Target, acylphosphatase from Thermogymnomonas acidicola: MGMKSYRVRFFGRVQGVNFRRSTADMARRLGVRGWVMNMPDGSVEALLQGPEERVRELVDYCRTSIRLASVTRVQLEEVEAEEFMDFTVRL

Starting binder, a nanobody (VHH) of 118 residues: EVQLQASGGGLVQPGGSLRLSCAASGIILSDASFSWYRQAPGKQREVVATIRSSGKELYQDSVEGRFTISRDMAKNTVYLQMNSLKPEDTAVYFCNALDLGYRLQEYWGQGTQVTVSS

Predicted structure:
Amino acid sequence: MGMKSYRVRFFGRVQGVNFRRSTADMARRLGVRGWVMNMPDGSVEALLQGPEERVRELVDYCRTSIRLASVTRVQLEEVEAEEFMDFTVRL
Amino acid sequence: EVQLQASGGGLVQPGGSLRLSCAASGIILSDASFSWYRQAPGKQREVVATIRSSGKELYQDSVEGRFTISRDMAKNTVYLQMNSLKPEDTAVYFCNALDLGYRLQEYWGQGTQVTVSS
């Protein structure tokens, strides 16, 4: 009902530190759909689709709770996107 | 215009306490997640604690049990109570707000220096 889509970019030490897997696992627990992938510039980008509160919770988890990662900055944008039925790790 | 004013830093002995304050204007505490970050010389900035718009609190492992994030809705202010301070807590501390509502924007306050000297 209140489903929205957000494109989020995480900067910092976020590749090679289990970031995408940890994001996907928490997204599934929260019922957030979409995808997460490594970007060529060393950042991680995700499309997060779900209720605003669940998306906020996931973003805060990714910023604070992935032990090997260090997120120094995020960028966020609400976007129009196709509907997703699951959450996937993209290469 | 959203503004975040951090204050409360200072010099303290190991084992001491400080309370940091982040006064927000242009944004209501229930509309955003607020975080305290810190940056020590030569290190990357790291998040220490977050309080979500719902009031749920999250902590970095190294400060859990010693630091408490809180908020006063009437004063529109977020706090970081730092107890049992250690030299490794020495850093510039920054207040951060993440608004996923209308603004879709991350906001930063000025830093406040915390120095824990032996």

The site covered a helical stretch of the target, from E52 to S65, and neighboring strands carrying Y6 and S70 to E78. It mixed charged side chains (E53, R56, E57, D60, R63) with nonpolar ones (V55, V59, V74, L76). The starting nanobody met it with all three CDR loops and part of its framework. Residues are numbered sequentially along each chain, not by an antibody scheme. All structures and binding outcomes here were computed predictions, and none was measured in an experiment.

Trial 1, R52K, was disfavored by the calculation. In CDR2, R52 had lain against the target's E57 and D60 and formed salt bridges with both, whereas the lysine variant could not be placed reliably. Lysine keeps the charge but lacks arginine's broad, forked end, which may have mattered for spanning the two acids in this pose.

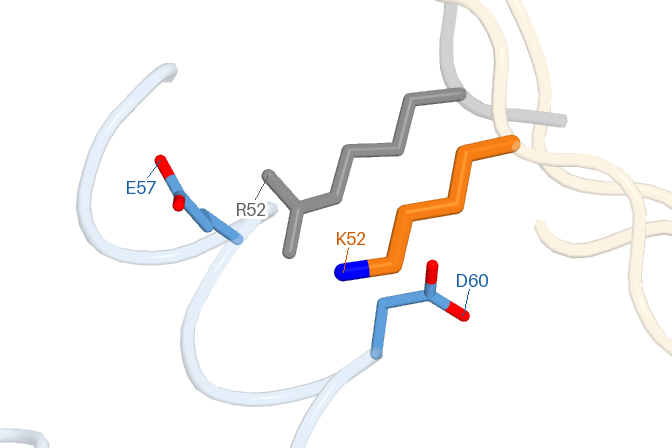
R52K beside target E57 and D60, with the old side chain in gray, the new one in orange and target residues in blue. Here and below, any dashes link polar atoms that lie close in one sampled model; the description keeps to bonds found in a majority of the models.

Trial 2, D31Y+S35E in CDR1, was also disfavored. D31 had only grazed target R56, while S35 had hydrogen-bonded to target R63. The variant's binding mode was uncertain. Glutamate might seem a natural partner for arginine, but it may have been too long for a place where serine already reached. The tyrosine could also have been responsible.

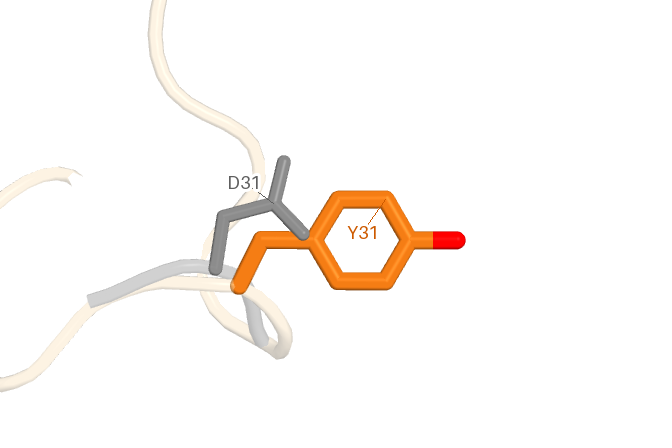
D31Y, with the variant laid onto the earlier pose and no target residue close enough to draw.

The calculation disfavored trial 3, G101T+L104F in CDR3. G101 had sat at the fringe of target E52 and R56, and L104 had rested against target Y6 and E78. No dependable complex emerged. Losing glycine's flexibility or crowding in a ring could each have disturbed the loop.

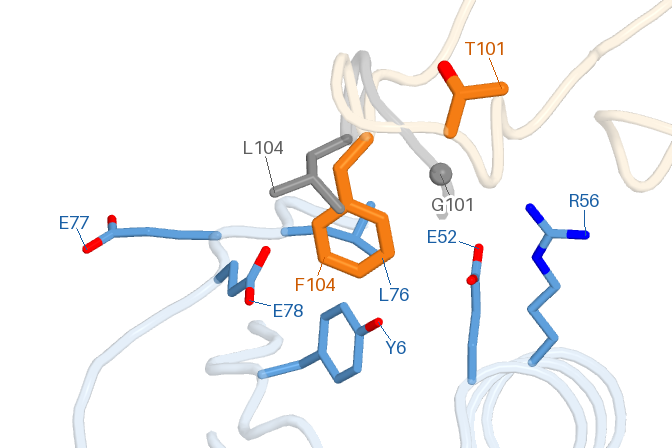
G101T+L104F laid onto the earlier pose, near target Y6, E52, R56 and E78.

Trial 4, S33Y, was disfavored as well. The CDR1 serine had donated a hydrogen bond to target D60, and its replacement left the pose in doubt. Tyrosine also has a hydroxyl, but holds it much farther from the backbone, probably too far for so close a partner.

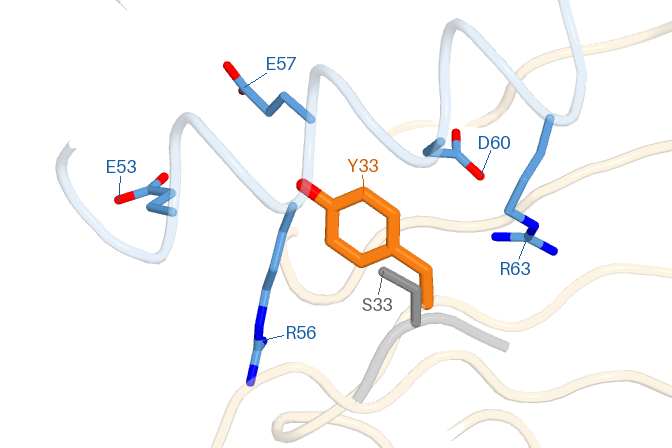
S33Y with target R56, E57, D60 and R63.

Trial 5, L58I+L100F, was strongly favored by the calculation and replaced the starting design as the current lead. In CDR2, L58 had leaned on target D60, whereas I58 only brushed target T64 and S65. In CDR3, F100 kept the leucine's contacts with target R56 and L76 and added V59. Fuller coverage of this nonpolar patch was a plausible benefit, as was moving a greasy side chain away from an aspartate, but the two mutations were not tested apart.

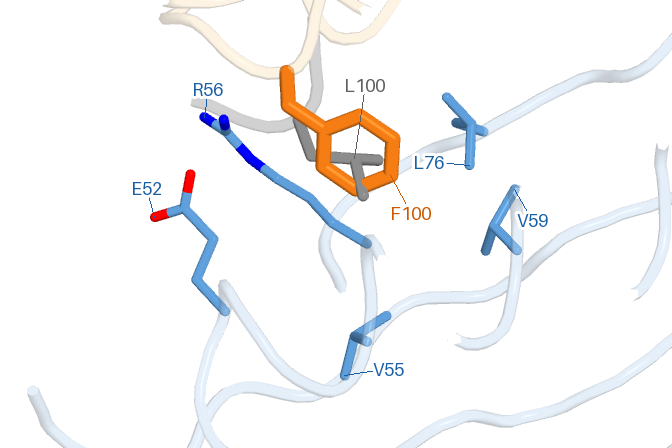
L100F among target E52, V55, R56, V59 and L76.

Trial 6, L104N+Q105I, was strongly disfavored. L104 had covered target Y6 and E78, while Q105 had made only glancing contact with target L76. The model found no convincing arrangement for the variant. Asparagine is shorter and more polar than leucine and probably covered the tyrosine poorly, though the isoleucine may have contributed.

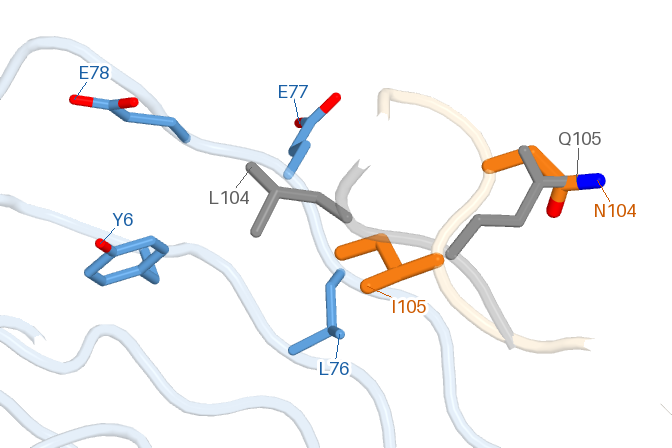
L104N+Q105I laid onto the earlier pose, beside target Y6, L76, E77 and E78.

In trial 7, F100I was neither favored nor disfavored, and phenylalanine stayed. Isoleucine retained the contacts with target R56, V59 and L76 and also reached Y6 and V55, while binder L104 picked up target E77. The longer list of neighbors brought no predicted gain, and the tie suggested that this patch did not require an aromatic ring.

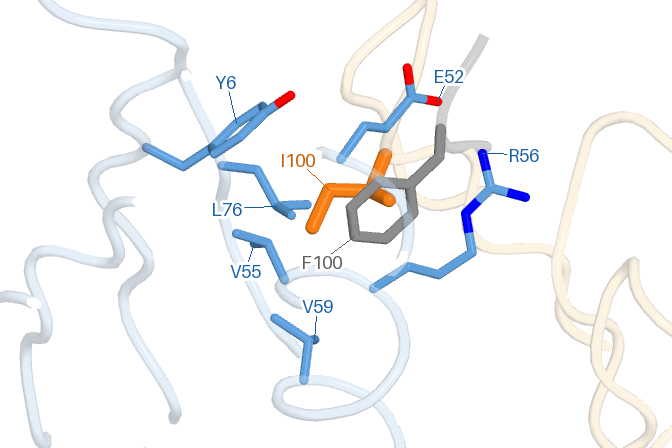
F100I among target Y6, V55, R56, V59 and L76.

The calculation strongly disfavored trial 8, S33D+L98E. S33 had bonded to target D60, and L98 in CDR3 had nestled against target R63, V74 and L76. The new pose was unreliable. Both changes were chemically suspect, since one set an acid beside an acid and the other pushed a charge toward nonpolar side chains.

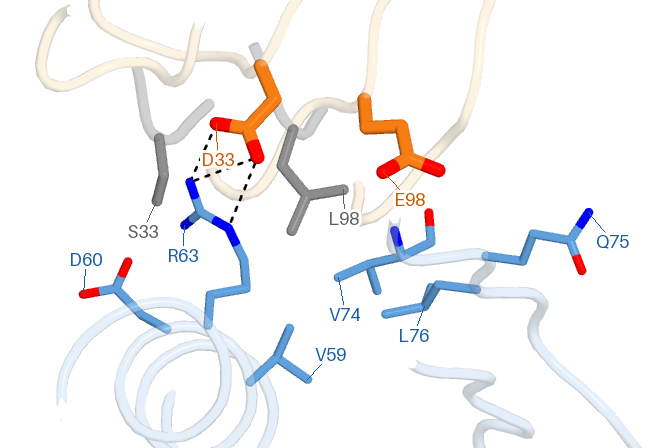
S33D+L98E with target D60, R63, V74 and L76.

Trial 9, S33K+S35D, was strongly disfavored too. The serines had hydrogen-bonded to target D60 and R63, respectively, so each replacement offered the opposite charge to its partner. Even so, the complex could not be modelled with confidence. Charged groups need room and good geometry to repay the cost of shedding water, and these close quarters may have offered neither.

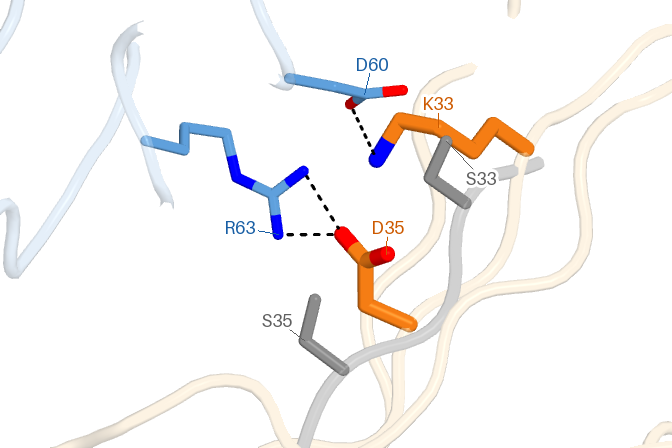
S33K+S35D facing target D60 and R63.

N96K, in trial 10, was strongly disfavored by the calculation. N96, at the base of CDR3, had hydrogen-bonded to target R63, and no trustworthy pose remained without it. Lysine cannot accept a hydrogen bond from arginine and brings a like charge, which likely explained the loss.

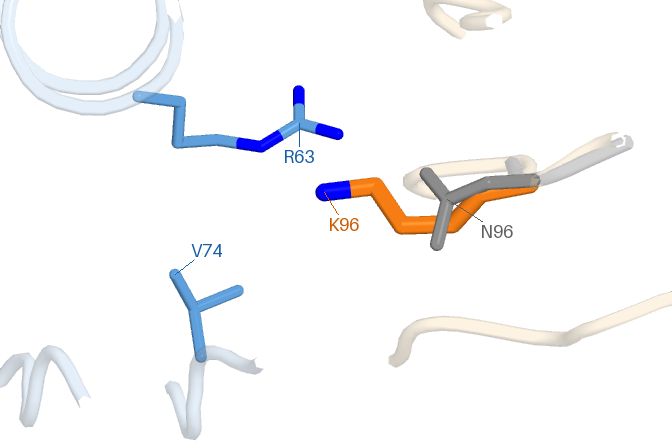
N96K laid onto the earlier pose, near target R63 and V74.

The calculation was indifferent to trial 11, F100M, so the current lead stood. Methionine held on to target R56, V59 and L76 and added Y6. Elsewhere, binder L104 gained target E77, but binder T50 lost its contact with target T64 and binder S53 its hydrogen bond to target R56. A flexible nonpolar side chain apparently served about as well as the ring.

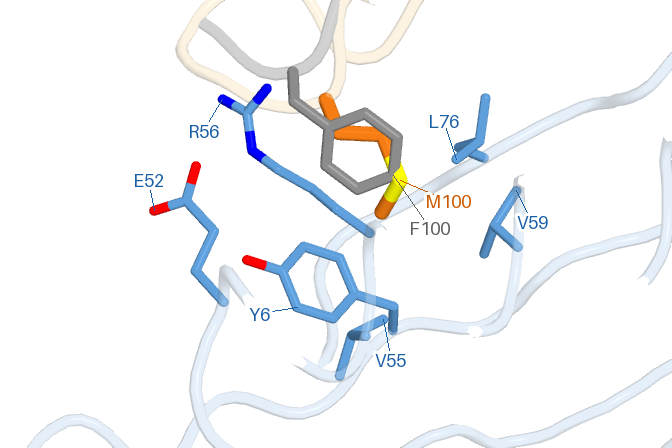
F100M among target Y6, R56, V59 and L76.

Trial 12 repeated R52K, now on the design carrying L58I+L100F, and it was favored and carried forward. In this background R52 merely rested against target D60, without its original salt bridges, whereas K52 formed one with target E57. The mutation disfavored in trial 1 thus seemed to help once the arginine had no ion pairs left to lose.

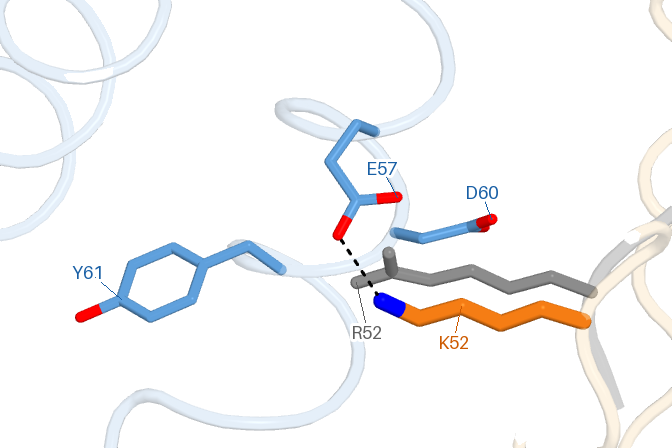
R52K near target E57, D60 and Y61.

Trial 13, S33T, was favored by the calculation and joined the current lead. Threonine preserved the hydrogen bond to target D60 and also pressed against that residue. Unlike the tyrosine, aspartate and lysine tried here, it kept a short, neutral hydroxyl side chain, and its extra methyl group probably tightened the fit.

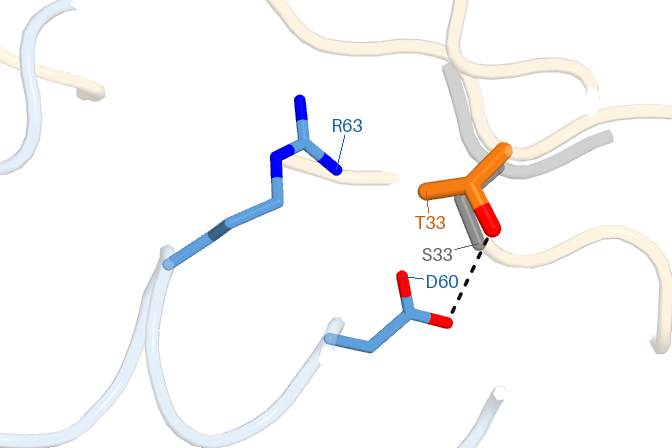
S33T beside target D60 and R63.

Trial 14, L98G+F100Y, was strongly disfavored. L98 had touched target R63 and L76, and F100 was by then surrounded by target Y6, E52, V55, R56, V59 and L76. The variant had no well-defined placement. Glycine presumably left a hollow and loosened the loop, while tyrosine may have buried an unpartnered hydroxyl. Their separate effects were unknown.

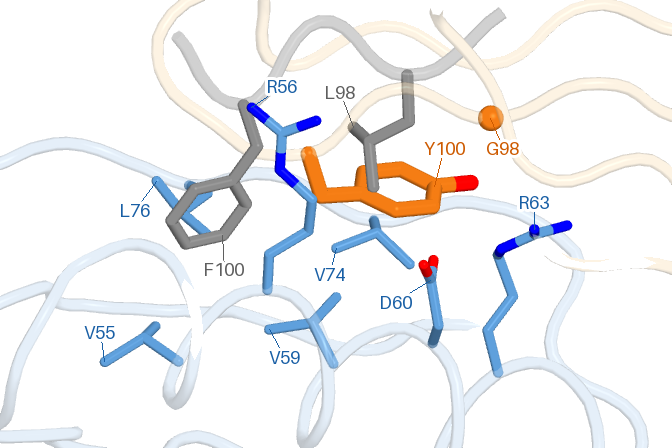
L98G+F100Y with target V55, R56, V59, R63 and L76.

The calculation favored trial 15, S53K+Q105G, and both mutations were kept. Binder S53, in CDR2, had by then only skimmed target R56. K53 lay along that arginine and formed a salt bridge with target E53, which may have outweighed the closeness of the two positive charges. G105, like the glutamine, hardly met target L76, but neighboring binder L104 gained contact with it. Either mutation could have supplied the advantage.

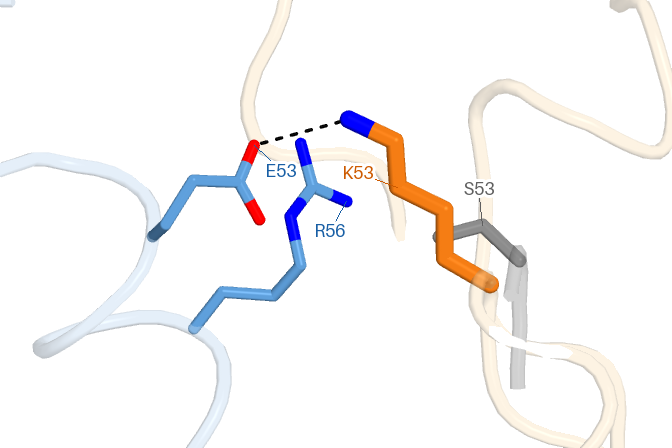
S53K with target E53 and R56.

Trial 16, S30G, made essentially no difference to the calculation and was not kept. Neither serine nor glycine at this CDR1 position had a lasting contact with the target, consistent with a position outside the interface.

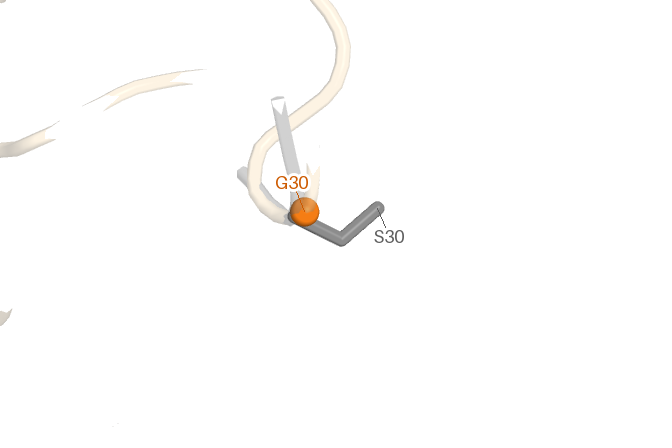
S30G, with no target residue near enough to draw.

Trial 17, D99A+R103L in CDR3, was favored and became the current lead. D99 had been in faint contact with target R56 and L76, but A99 had no consistent partner, and position 103 had none before or after. The contacts did not explain the gain. Removing two charges might have altered the loop's preferred shape, but that remained a guess.

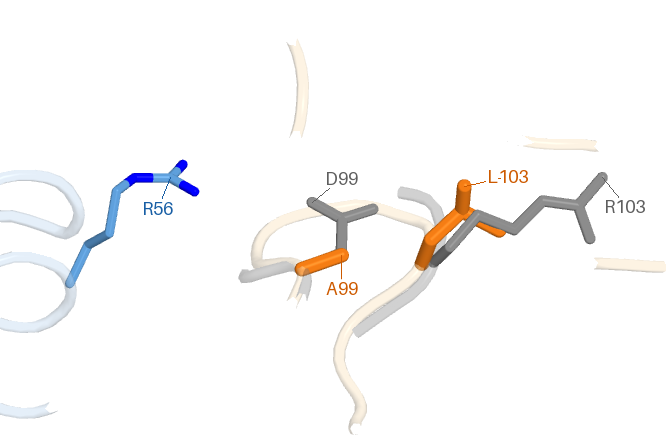
D99A+R103L, with target R56 nearby.

Trial 18, L98D+F100Q, was strongly disfavored by the calculation. L98 had been seated against target V59, R63 and L76, with F100 covering the adjoining patch around target Y6, V55 and R56. The prediction no longer settled on a credible complex. Polar replacements probably forfeited the nonpolar burial, and the nearby target arginines did not appear to compensate.

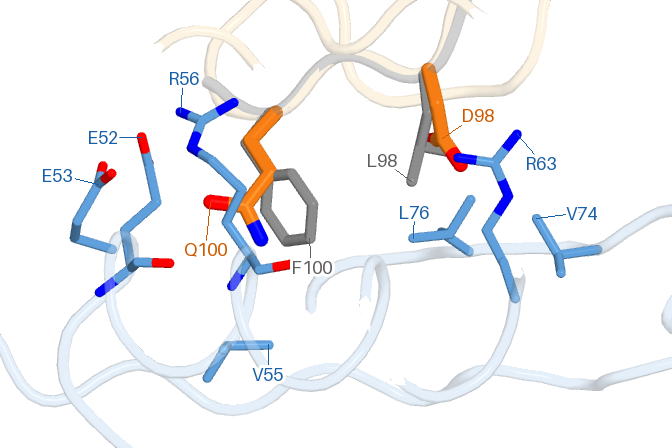
L98D+F100Q laid onto the earlier pose, near target V55, R56, R63 and L76.

The best design overall came from trial 17 and carried S33T+R52K+S53K+L58I+D99A+R103L+L100F+Q105G. The calculation strongly favored it over the starting nanobody, and its predicted interface was confident.

Final sequence: EVQLQASGGGLVQPGGSLRLSCAASGIILSDATFSWYRQAPGKQREVVATIKKSGKEIYQDSVEGRFTISRDMAKNTVYLQMNSLKPEDTAVYFCNALAFGYLLGEYWGQGTQVTVSS

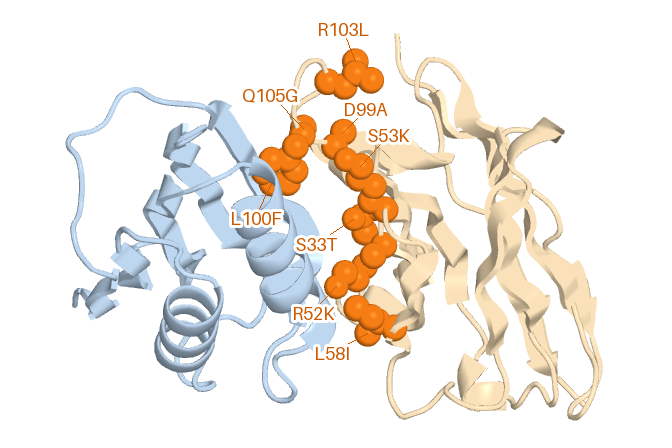
The whole final complex, with the target in pale blue, the binder in pale orange and side chains that differ from the start as orange spheres.

Taken together, the predictions favored nonpolar CDR3 side chains over the target surface formed by Y6, V55, V59 and L76. Binder L98, F100 and L104 covered it, and isoleucine or methionine did about as well as phenylalanine at position 100. Every variant that put a polar residue or glycine into this group was disfavored, although each carried two mutations.

Along the target helix, the predictions favored closely fitted polar partners. Target D60 suited a small hydroxyl side chain at binder position 33, threonine more than serine. Target R63 was held by hydrogen bonds from binder Y37 and N96 and a salt bridge from E106, which also bonded to the backbone of target V74. Binder K52 and K53 paired with target E57 and E53, though lysine at 52 was favored only in the later background. At the edges, binder T50 and I58 met target T64, while framework residues Q44, R45, W108 and D61 engaged target T72, R73 and R67.

The changes to avoid, on these predictions, were bulk or charge at binder position 33, a positive charge at 96 beside target R63, and loss of nonpolar cover at 98, 100 and 104. Acids at 35 were also suspect, though tested only in pairs. A complementary charge on the target was not enough reason to replace a small side chain that already made a hydrogen bond.